The target was a Calx-beta domain-containing protein from Gammaproteobacteria.

Target sequence: MSIAADQTNVDEGDTAGFTVSIDQEADEAVVVNFTYSGVAADGSDFTGVASVTIPAGSTTADLDITTINDGIYEGAESFTVSIDSVSGADATVDAANDSAAVTINDAQSAPVQARFVRR

Starting nanobody, numbered sequentially: QVQLQESGGGLVQAGGSLRLSCAASGSDISIYNMGWYRQAPGKEREFVAGIKHSGRTIYADSVKGRFTISRDNAKNTVYLQMNSLKPEDTAVYYCAVAVDVASPYPLDTPERYDYWGQGTQVTVSS

Backbone model:
């Protein structure tokens, strides 16, 4: 059981996509539960998703995390999605690939202090 | 082994459109992730667009809103619709396929992809 980010960076307001995978199809659906960490905060900078399901007979599921564009310059912030638990089949988490990170880039430009020397 | 052949490149005026095709042979691409990359002279190869086997799409910031990746699994073919072309879009465009669905690499990194096409030239004149 593993998770990988689809892109390393997304703009705020865009979807941060991840792929959750198992090596072999399971006879039953596999429910994957997540935890979130990092400088970007669940509820403020993105809307966390508690779980996704890999359907019986499939090897992957998409995890889509909506990022929030609140119109405020915050700089680039990242978050990490970690596999917390798995249920519905006898699947083990790959400890080397049990988390993935995405950087949320600010959709607003940094505030610019214009310093013009009049000529 | 998967063999990829790009087509549809050519010369177009700025603001114009082209559709690139990537025909695959040797394997059914419906279960694989696909990507488009480009390389301008003297520059590194850069990610343009990707499509997951699920049908989800991702785009580089420089092409969002202008380019659309799609696939036709019945024809074993991936497309890149390029609209509102700019001179900076001038490059050789490469199609790529990722045959391993379980990978630590993101779809916007070249290491994710196992097989590459030969490329098709796109030239956008001002």

All structures and outcomes below are computed predictions, untested by experiment.

## Mutant 1

The starting nanobody served as the template, the best design so far, and received H53->R, Y59->N and D108->V. In CDR2, H53 had hydrogen-bonded to target T60, and the Y59 backbone to Q7. In CDR3, D108 had rested against target Q7 and bonded to the T8 backbone. With these changes, the binder was predicted to underperform the template. No reliable pose emerged, and no single change could be blamed.

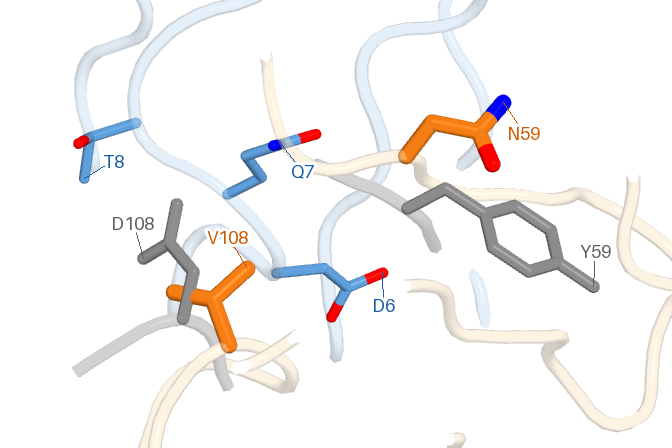
D108->V and Y59->N near target D6, Q7 and T8, with old side chains gray, new ones orange and target residues blue. Each close-up shows one of several predicted models, with close polar atoms joined by dashes; a bond that most other predictions lack is treated as absent in the text.

## Mutant 2

This mutant combined S54->H, R56->N and D108->A. S54 had hydrogen-bonded to target D62, R56 had formed salt bridges with D62 and D64, and D108 had touched Q7 and T8. Predicted affinity was severely compromised. The binding geometry was uncertain, possibly because several polar contacts were disturbed at once.

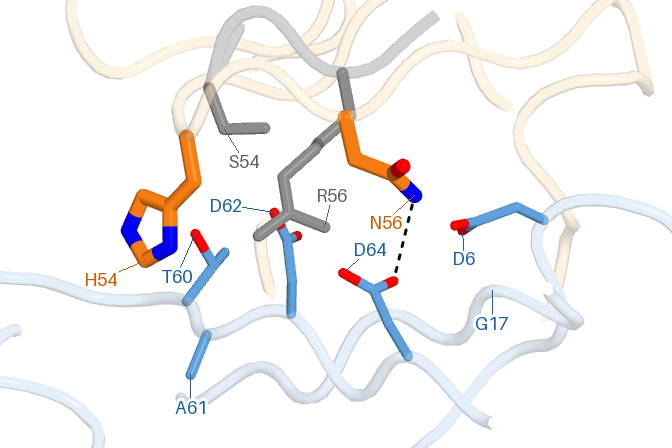
R56->N and S54->H near target D6, T60, D62 and D64.

## Mutant 3

R56->P replaced the arginine paired with target D62 and D64. It came with A102->R and P104->M in CDR3, where A102 had only grazed target S21, and P104 had grazed A4 and N97. Predicted binding showed a gain, and this mutant became the template.

R102 lay against target S21 and D23 and hydrogen-bonded to the D23 backbone, while M104 settled onto A4 and N97. P56 made little contact, and binder P106 and D108 lost their contacts with T8. The longer CDR3 side chains probably covered enough new surface to offset the losses, although no change was tested alone.

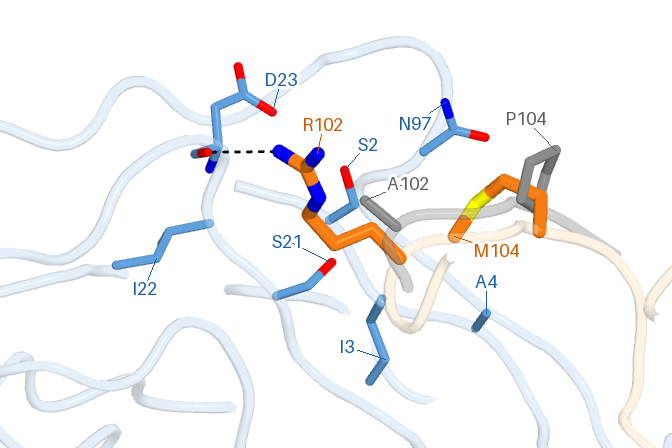
A102->R and P104->M near target A4, S21, D23 and N97.

## Mutant 4

I58->D and V101->Y replaced aliphatic residues that had rested on target Q7 and T60, respectively. With both in place, the binder was predicted to fall far short of the template. The complex could not be modelled confidently. Aspartate may have been repelled by the acidic surface, or tyrosine may have crowded T60.

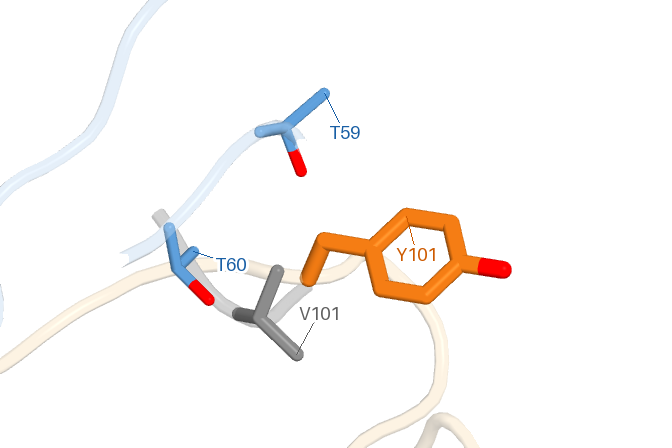
V101->Y, overlaid on the template's pose, near target T59 and T60.

## Mutant 5

The changes were H53->N, V101->L and L107->R. H53 and V101 had both contacted target T60, while L107 had packed against D6 and shared a backbone-to-backbone hydrogen bond with it. Modelled affinity dropped sharply. No dependable pose showed whether the trouble lay near T60, near D6 or at both.

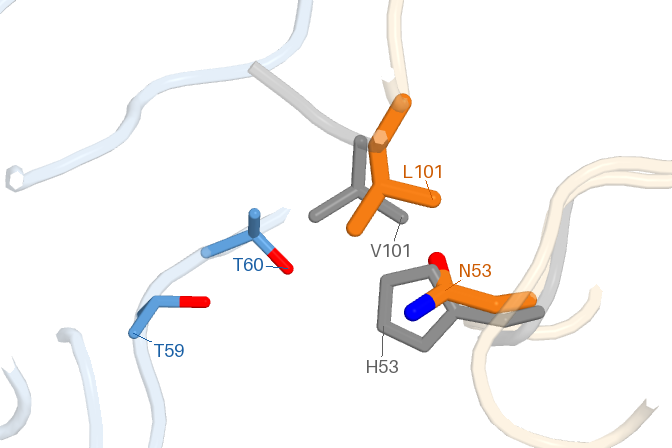
V101->L and H53->N, overlaid on the template's pose, near target T59 and T60.

## Mutant 6

V99->E introduced a negative charge at a CDR3 position with no persistent target contact. Predicted binding was about level with the template, which was retained. E99 also stayed clear of the target, which probably explained the tolerance.

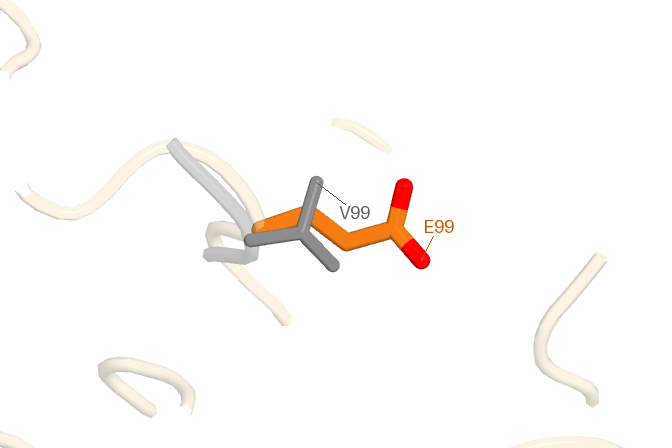
V99->E, with no target residue close enough to draw.

## Mutant 7

L107->S shortened the side chain lying against target D6, beside the backbone hydrogen bond. With serine in place, the binder was predicted to perform far below the template. No convincing pose remained. Serine can make the same backbone bond, so the loss suggested that side-chain packing was needed to hold the loop there.

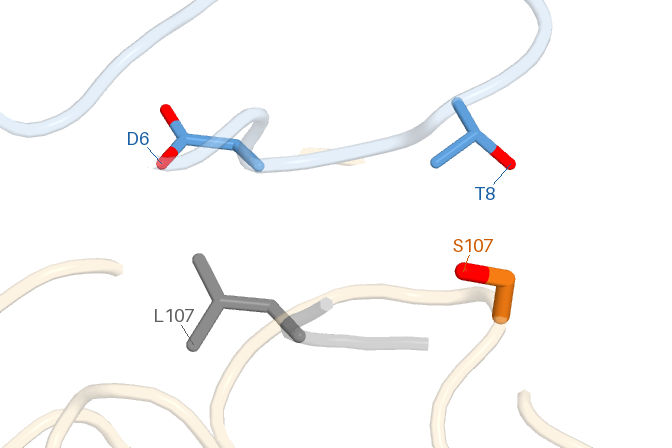
L107->S, overlaid on the template's pose, near target D6 and T8.

## Mutant 8

P56->L replaced the CDR2 proline that had lightly brushed target D62 and D64. Predicted affinity was greatly reduced. The pose was unresolved, and the slight original contacts did not explain the effect. Proline may have stabilized the loop's shape, whereas leucine offered neither that constraint nor the original arginine's salt bridges.

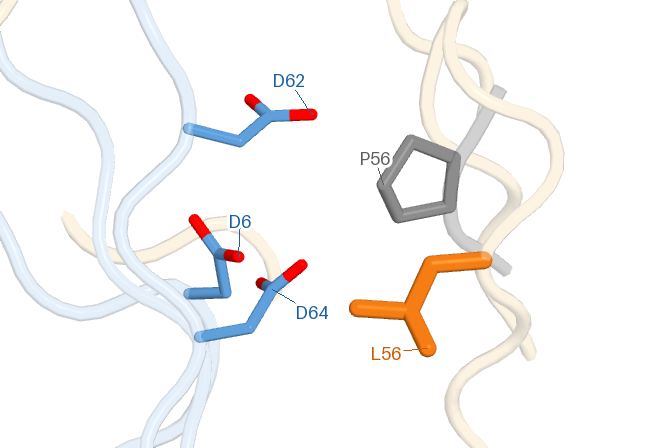
P56->L near target D6, D62 and D64.

## Mutant 9

This mutant carried I58->R, R102->N and S103->K. I58 had contacted target Q7, R102 had lain along S21 and D23 with a bond to the D23 backbone, and S103 had skimmed A4. Computed binding showed a large loss. No trustworthy pose was found. Adding positive residues opposite an acidic target was apparently insufficient when existing packing was also altered.

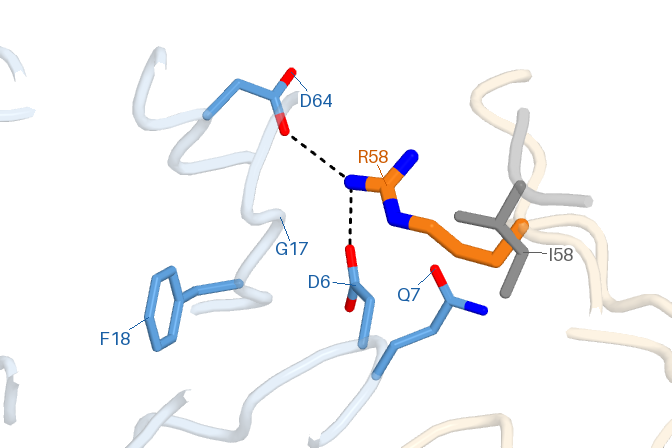
I58->R near target D6, Q7, F18 and D64.

## Mutant 10

K52->S was combined with I58->N and R102->Y. In CDR2, K52 had packed against target D6, formed salt bridges with D6 and D62, and hydrogen-bonded to T19 and the F18 backbone. I58 had touched Q7, and R102 had touched S21 and D23. The resulting binder was predicted to trail the template by a wide margin. Its placement was uncertain. Loss of the lysine network was a plausible cause, but was not isolated.

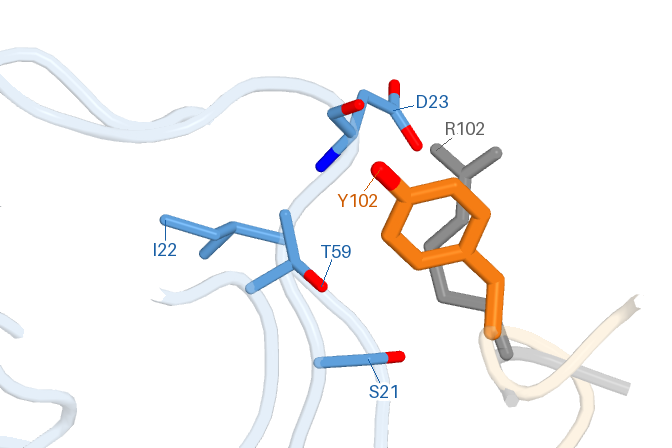
R102->Y, overlaid on the template's pose, near target S21, I22, D23 and T59.

## Mutant 11

I58->L, S103->T and L107->I were conservative changes at residues that had contacted target Q7, A4 (faintly) and D6, respectively. Expected affinity fell steeply. No reliable complex was obtained. Each change altered side-chain branching near the backbone, suggesting that shape mattered at one or more of these positions.

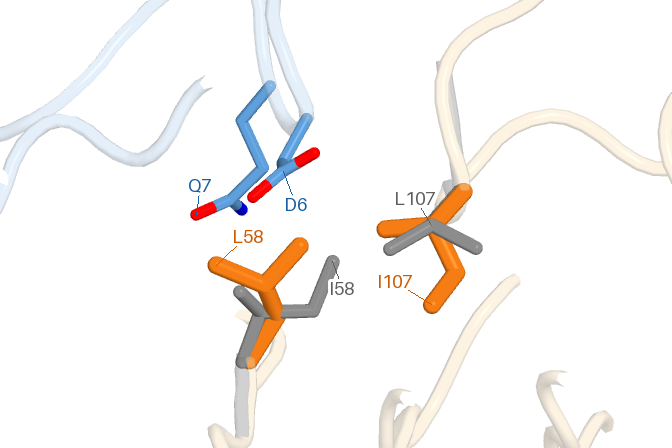
I58->L and L107->I, overlaid on the template's pose, near target D6 and Q7.

## Mutant 12

K52->W replaced only the lysine that linked target D6, D62, F18 and T19. Predicted binding was far weaker than the template's. The binder had no well-defined pose. A bulky, neutral ring probably could not replace a flexible side chain that placed a positive charge between the aspartates.

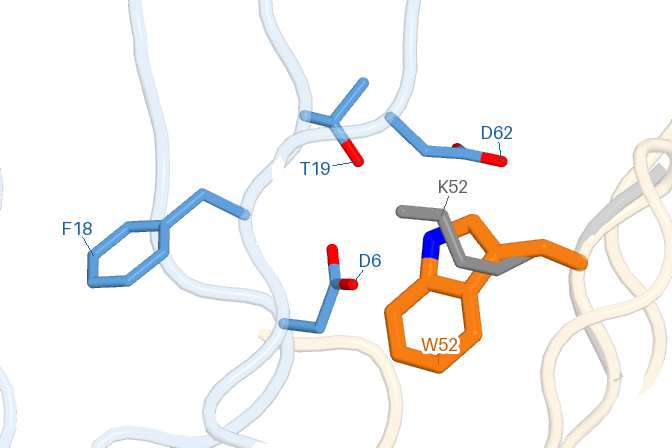
K52->W, overlaid on the template's pose, near target D6, F18, T19 and D62.

## Mutant 13

L107->F put an aromatic ring where leucine had packed against target D6 and bonded to its backbone. With this change, the binder was predicted to outperform the template, and it became the new one.

F107 kept both interactions, although framework K64 lost a salt bridge with target D11. The contacts alone did not account for the gain. The broader ring may have covered D6 better or steadied the loop, consistent with the loss seen for serine.

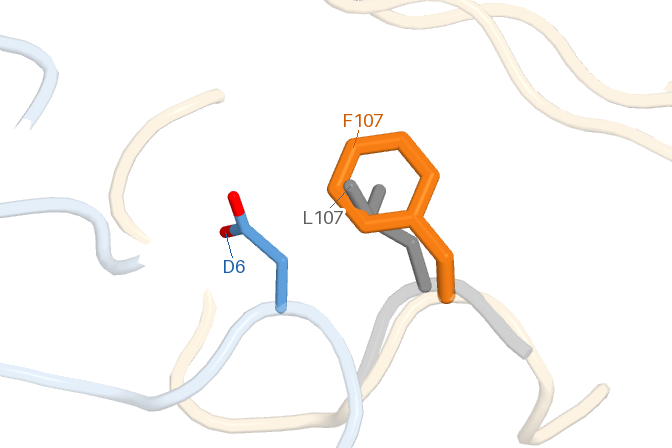
L107->F beside target D6.

## Mutant 14

V101->H and R102->F altered adjacent CDR3 residues. V101 had rested on target T60, and R102 had packed against S21, D23 and T59 while bonding to the D23 backbone. Predicted affinity was heavily compromised.

H101 still touched T60, and its backbone bonded to S21. F102 spread over target M1, S2, S21, I22 and D23 but lacked the arginine's hydrogen bond. Binder P106 and D108 regained contact with T8, and D108 with Q7, while M104 left A4 and N97. The loop appeared to have shifted, gaining contacts at the expense of more useful ones.

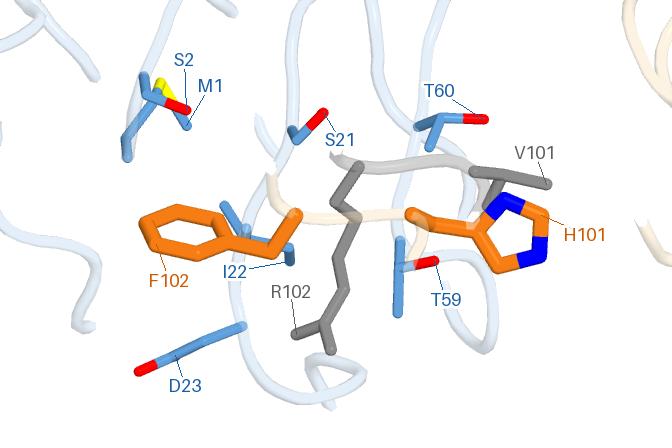
R102->F and V101->H near target M1, S2, S21, D23 and T60.

## Mutant 15

H53->R replaced the histidine bonded to target T60, and F107->S removed the ring packed against D6. Modelled binding showed a large loss against the template. No credible pose was found. Serine at 107 had already been damaging alone, so it could have accounted for the result without any effect from R53.

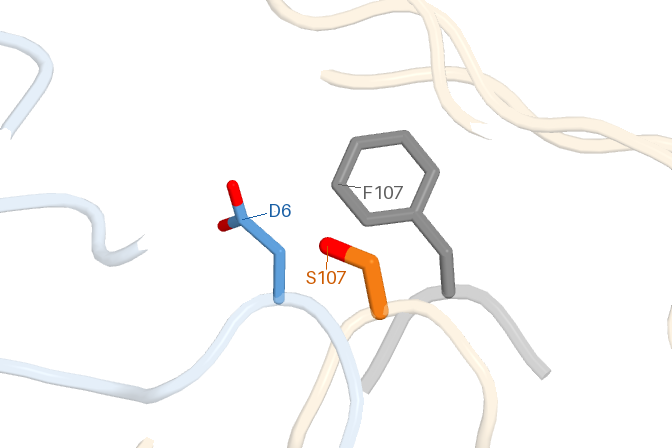
F107->S beside target D6.

## Mutant 16

The changes were H53->T and M104->L. H53 had hydrogen-bonded to target T60, and M104 had lain across S2, A4 and N97. With this pair, the binder was predicted to lag far behind the template. The pose was undetermined. Threonine may have been too short to reach T60, or branched leucine may have fitted less well than flexible methionine.

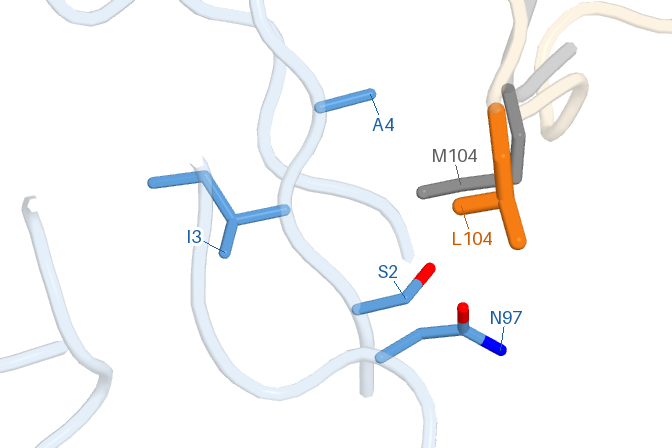
M104->L near target S2, I3, A4 and N97.

## Mutant 17

V101->A trimmed the side chain on target T60, and F107->L restored the original leucine against D6. Computed affinity was much lower, and no reliable pose emerged. This design differed from mutant 3, which had a defined pose, only by V101->A. The comparison suggested that valine supported the interface or the loop, beyond the cost of giving up F107.

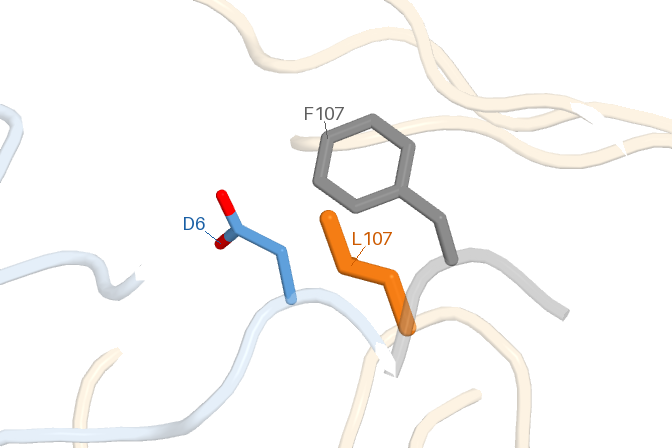
F107->L beside target D6.

## Mutant 18

N33->D in CDR1 and Y105->R in CDR3 replaced residues with no lasting target contact. Predicted binding showed a gain over the template, and both changes were kept.

Neither new residue held a steady contact. Elsewhere, binder K64 packed against target D14 and M104 extended to I3, while V101 lost its packing on T60. The benefit was probably indirect, perhaps through loop shape, and could not be assigned to either change.

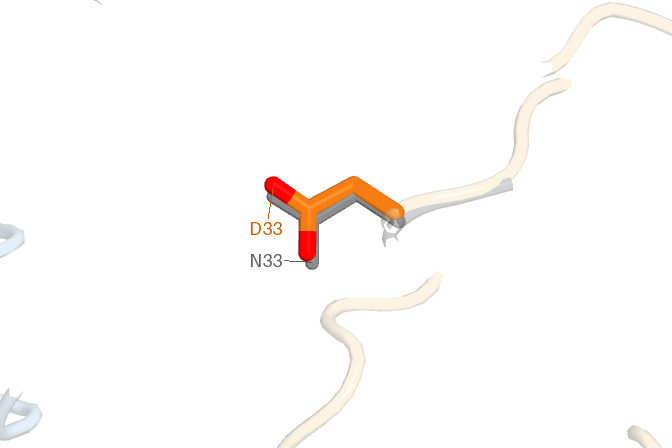
N33->D, with no target residue close enough to draw.

## Final design and target preferences

Mutant 18 was the best design, carrying N33->D, R56->P, A102->R, P104->M, Y105->R and L107->F. It had a confidently modelled interface and was predicted to bind far better than the starting nanobody.

Final sequence: QVQLQESGGGLVQAGGSLRLSCAASGSDISIYDMGWYRQAPGKEREFVAGIKHSGPTIYADSVKGRFTISRDNAKNTVYLQMNSLKPEDTAVYYCAVAVDVRSMRPFDTPERYDYWGQGTQVTVSS

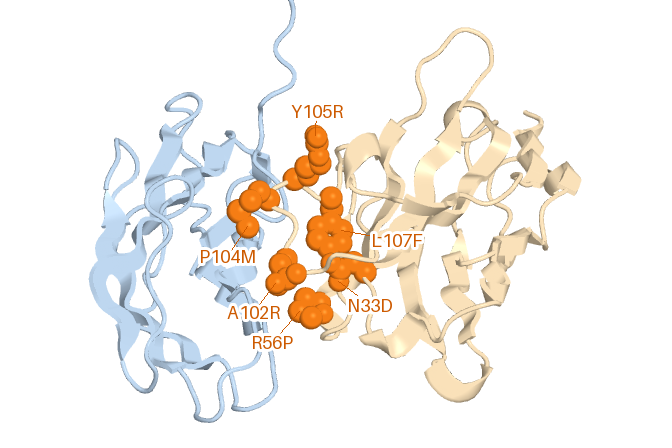
The final complex, with the target pale blue, the binder pale orange and side chains that differ from the start as orange spheres.

In CDR2, the predictions favored a lysine at 52 between target D6 and D62, supported by hydrogen bonds from H53 to T60 and from S54 to D62. They also favored proline over leucine at 56. Aliphatic I58 packed against target D6 and Q7, and framework K64 paired with D14.

In CDR3, they favored a large hydrophobic side chain at 107, with phenylalanine the best tried, covering target D6 beside the backbone hydrogen bond. The best designs also had a long, hydrogen-bonding arginine at 102 along S21, D23 and T59, and a flexible methionine at 104 across S2, I3, A4 and N97. Valine at 101 appeared worth keeping, perhaps for loop support. The evidence for 53, 54, 58, 102 and 104 came only from combined changes.

The predictions argued against a bulky neutral residue at 52, a small polar one at 107, and shifts of CDR3 that pulled M104 off the target. Although the surface was acidic, they gave no general reward for positive charge, and seemed to favor side chains whose reach and shape suited a specific site.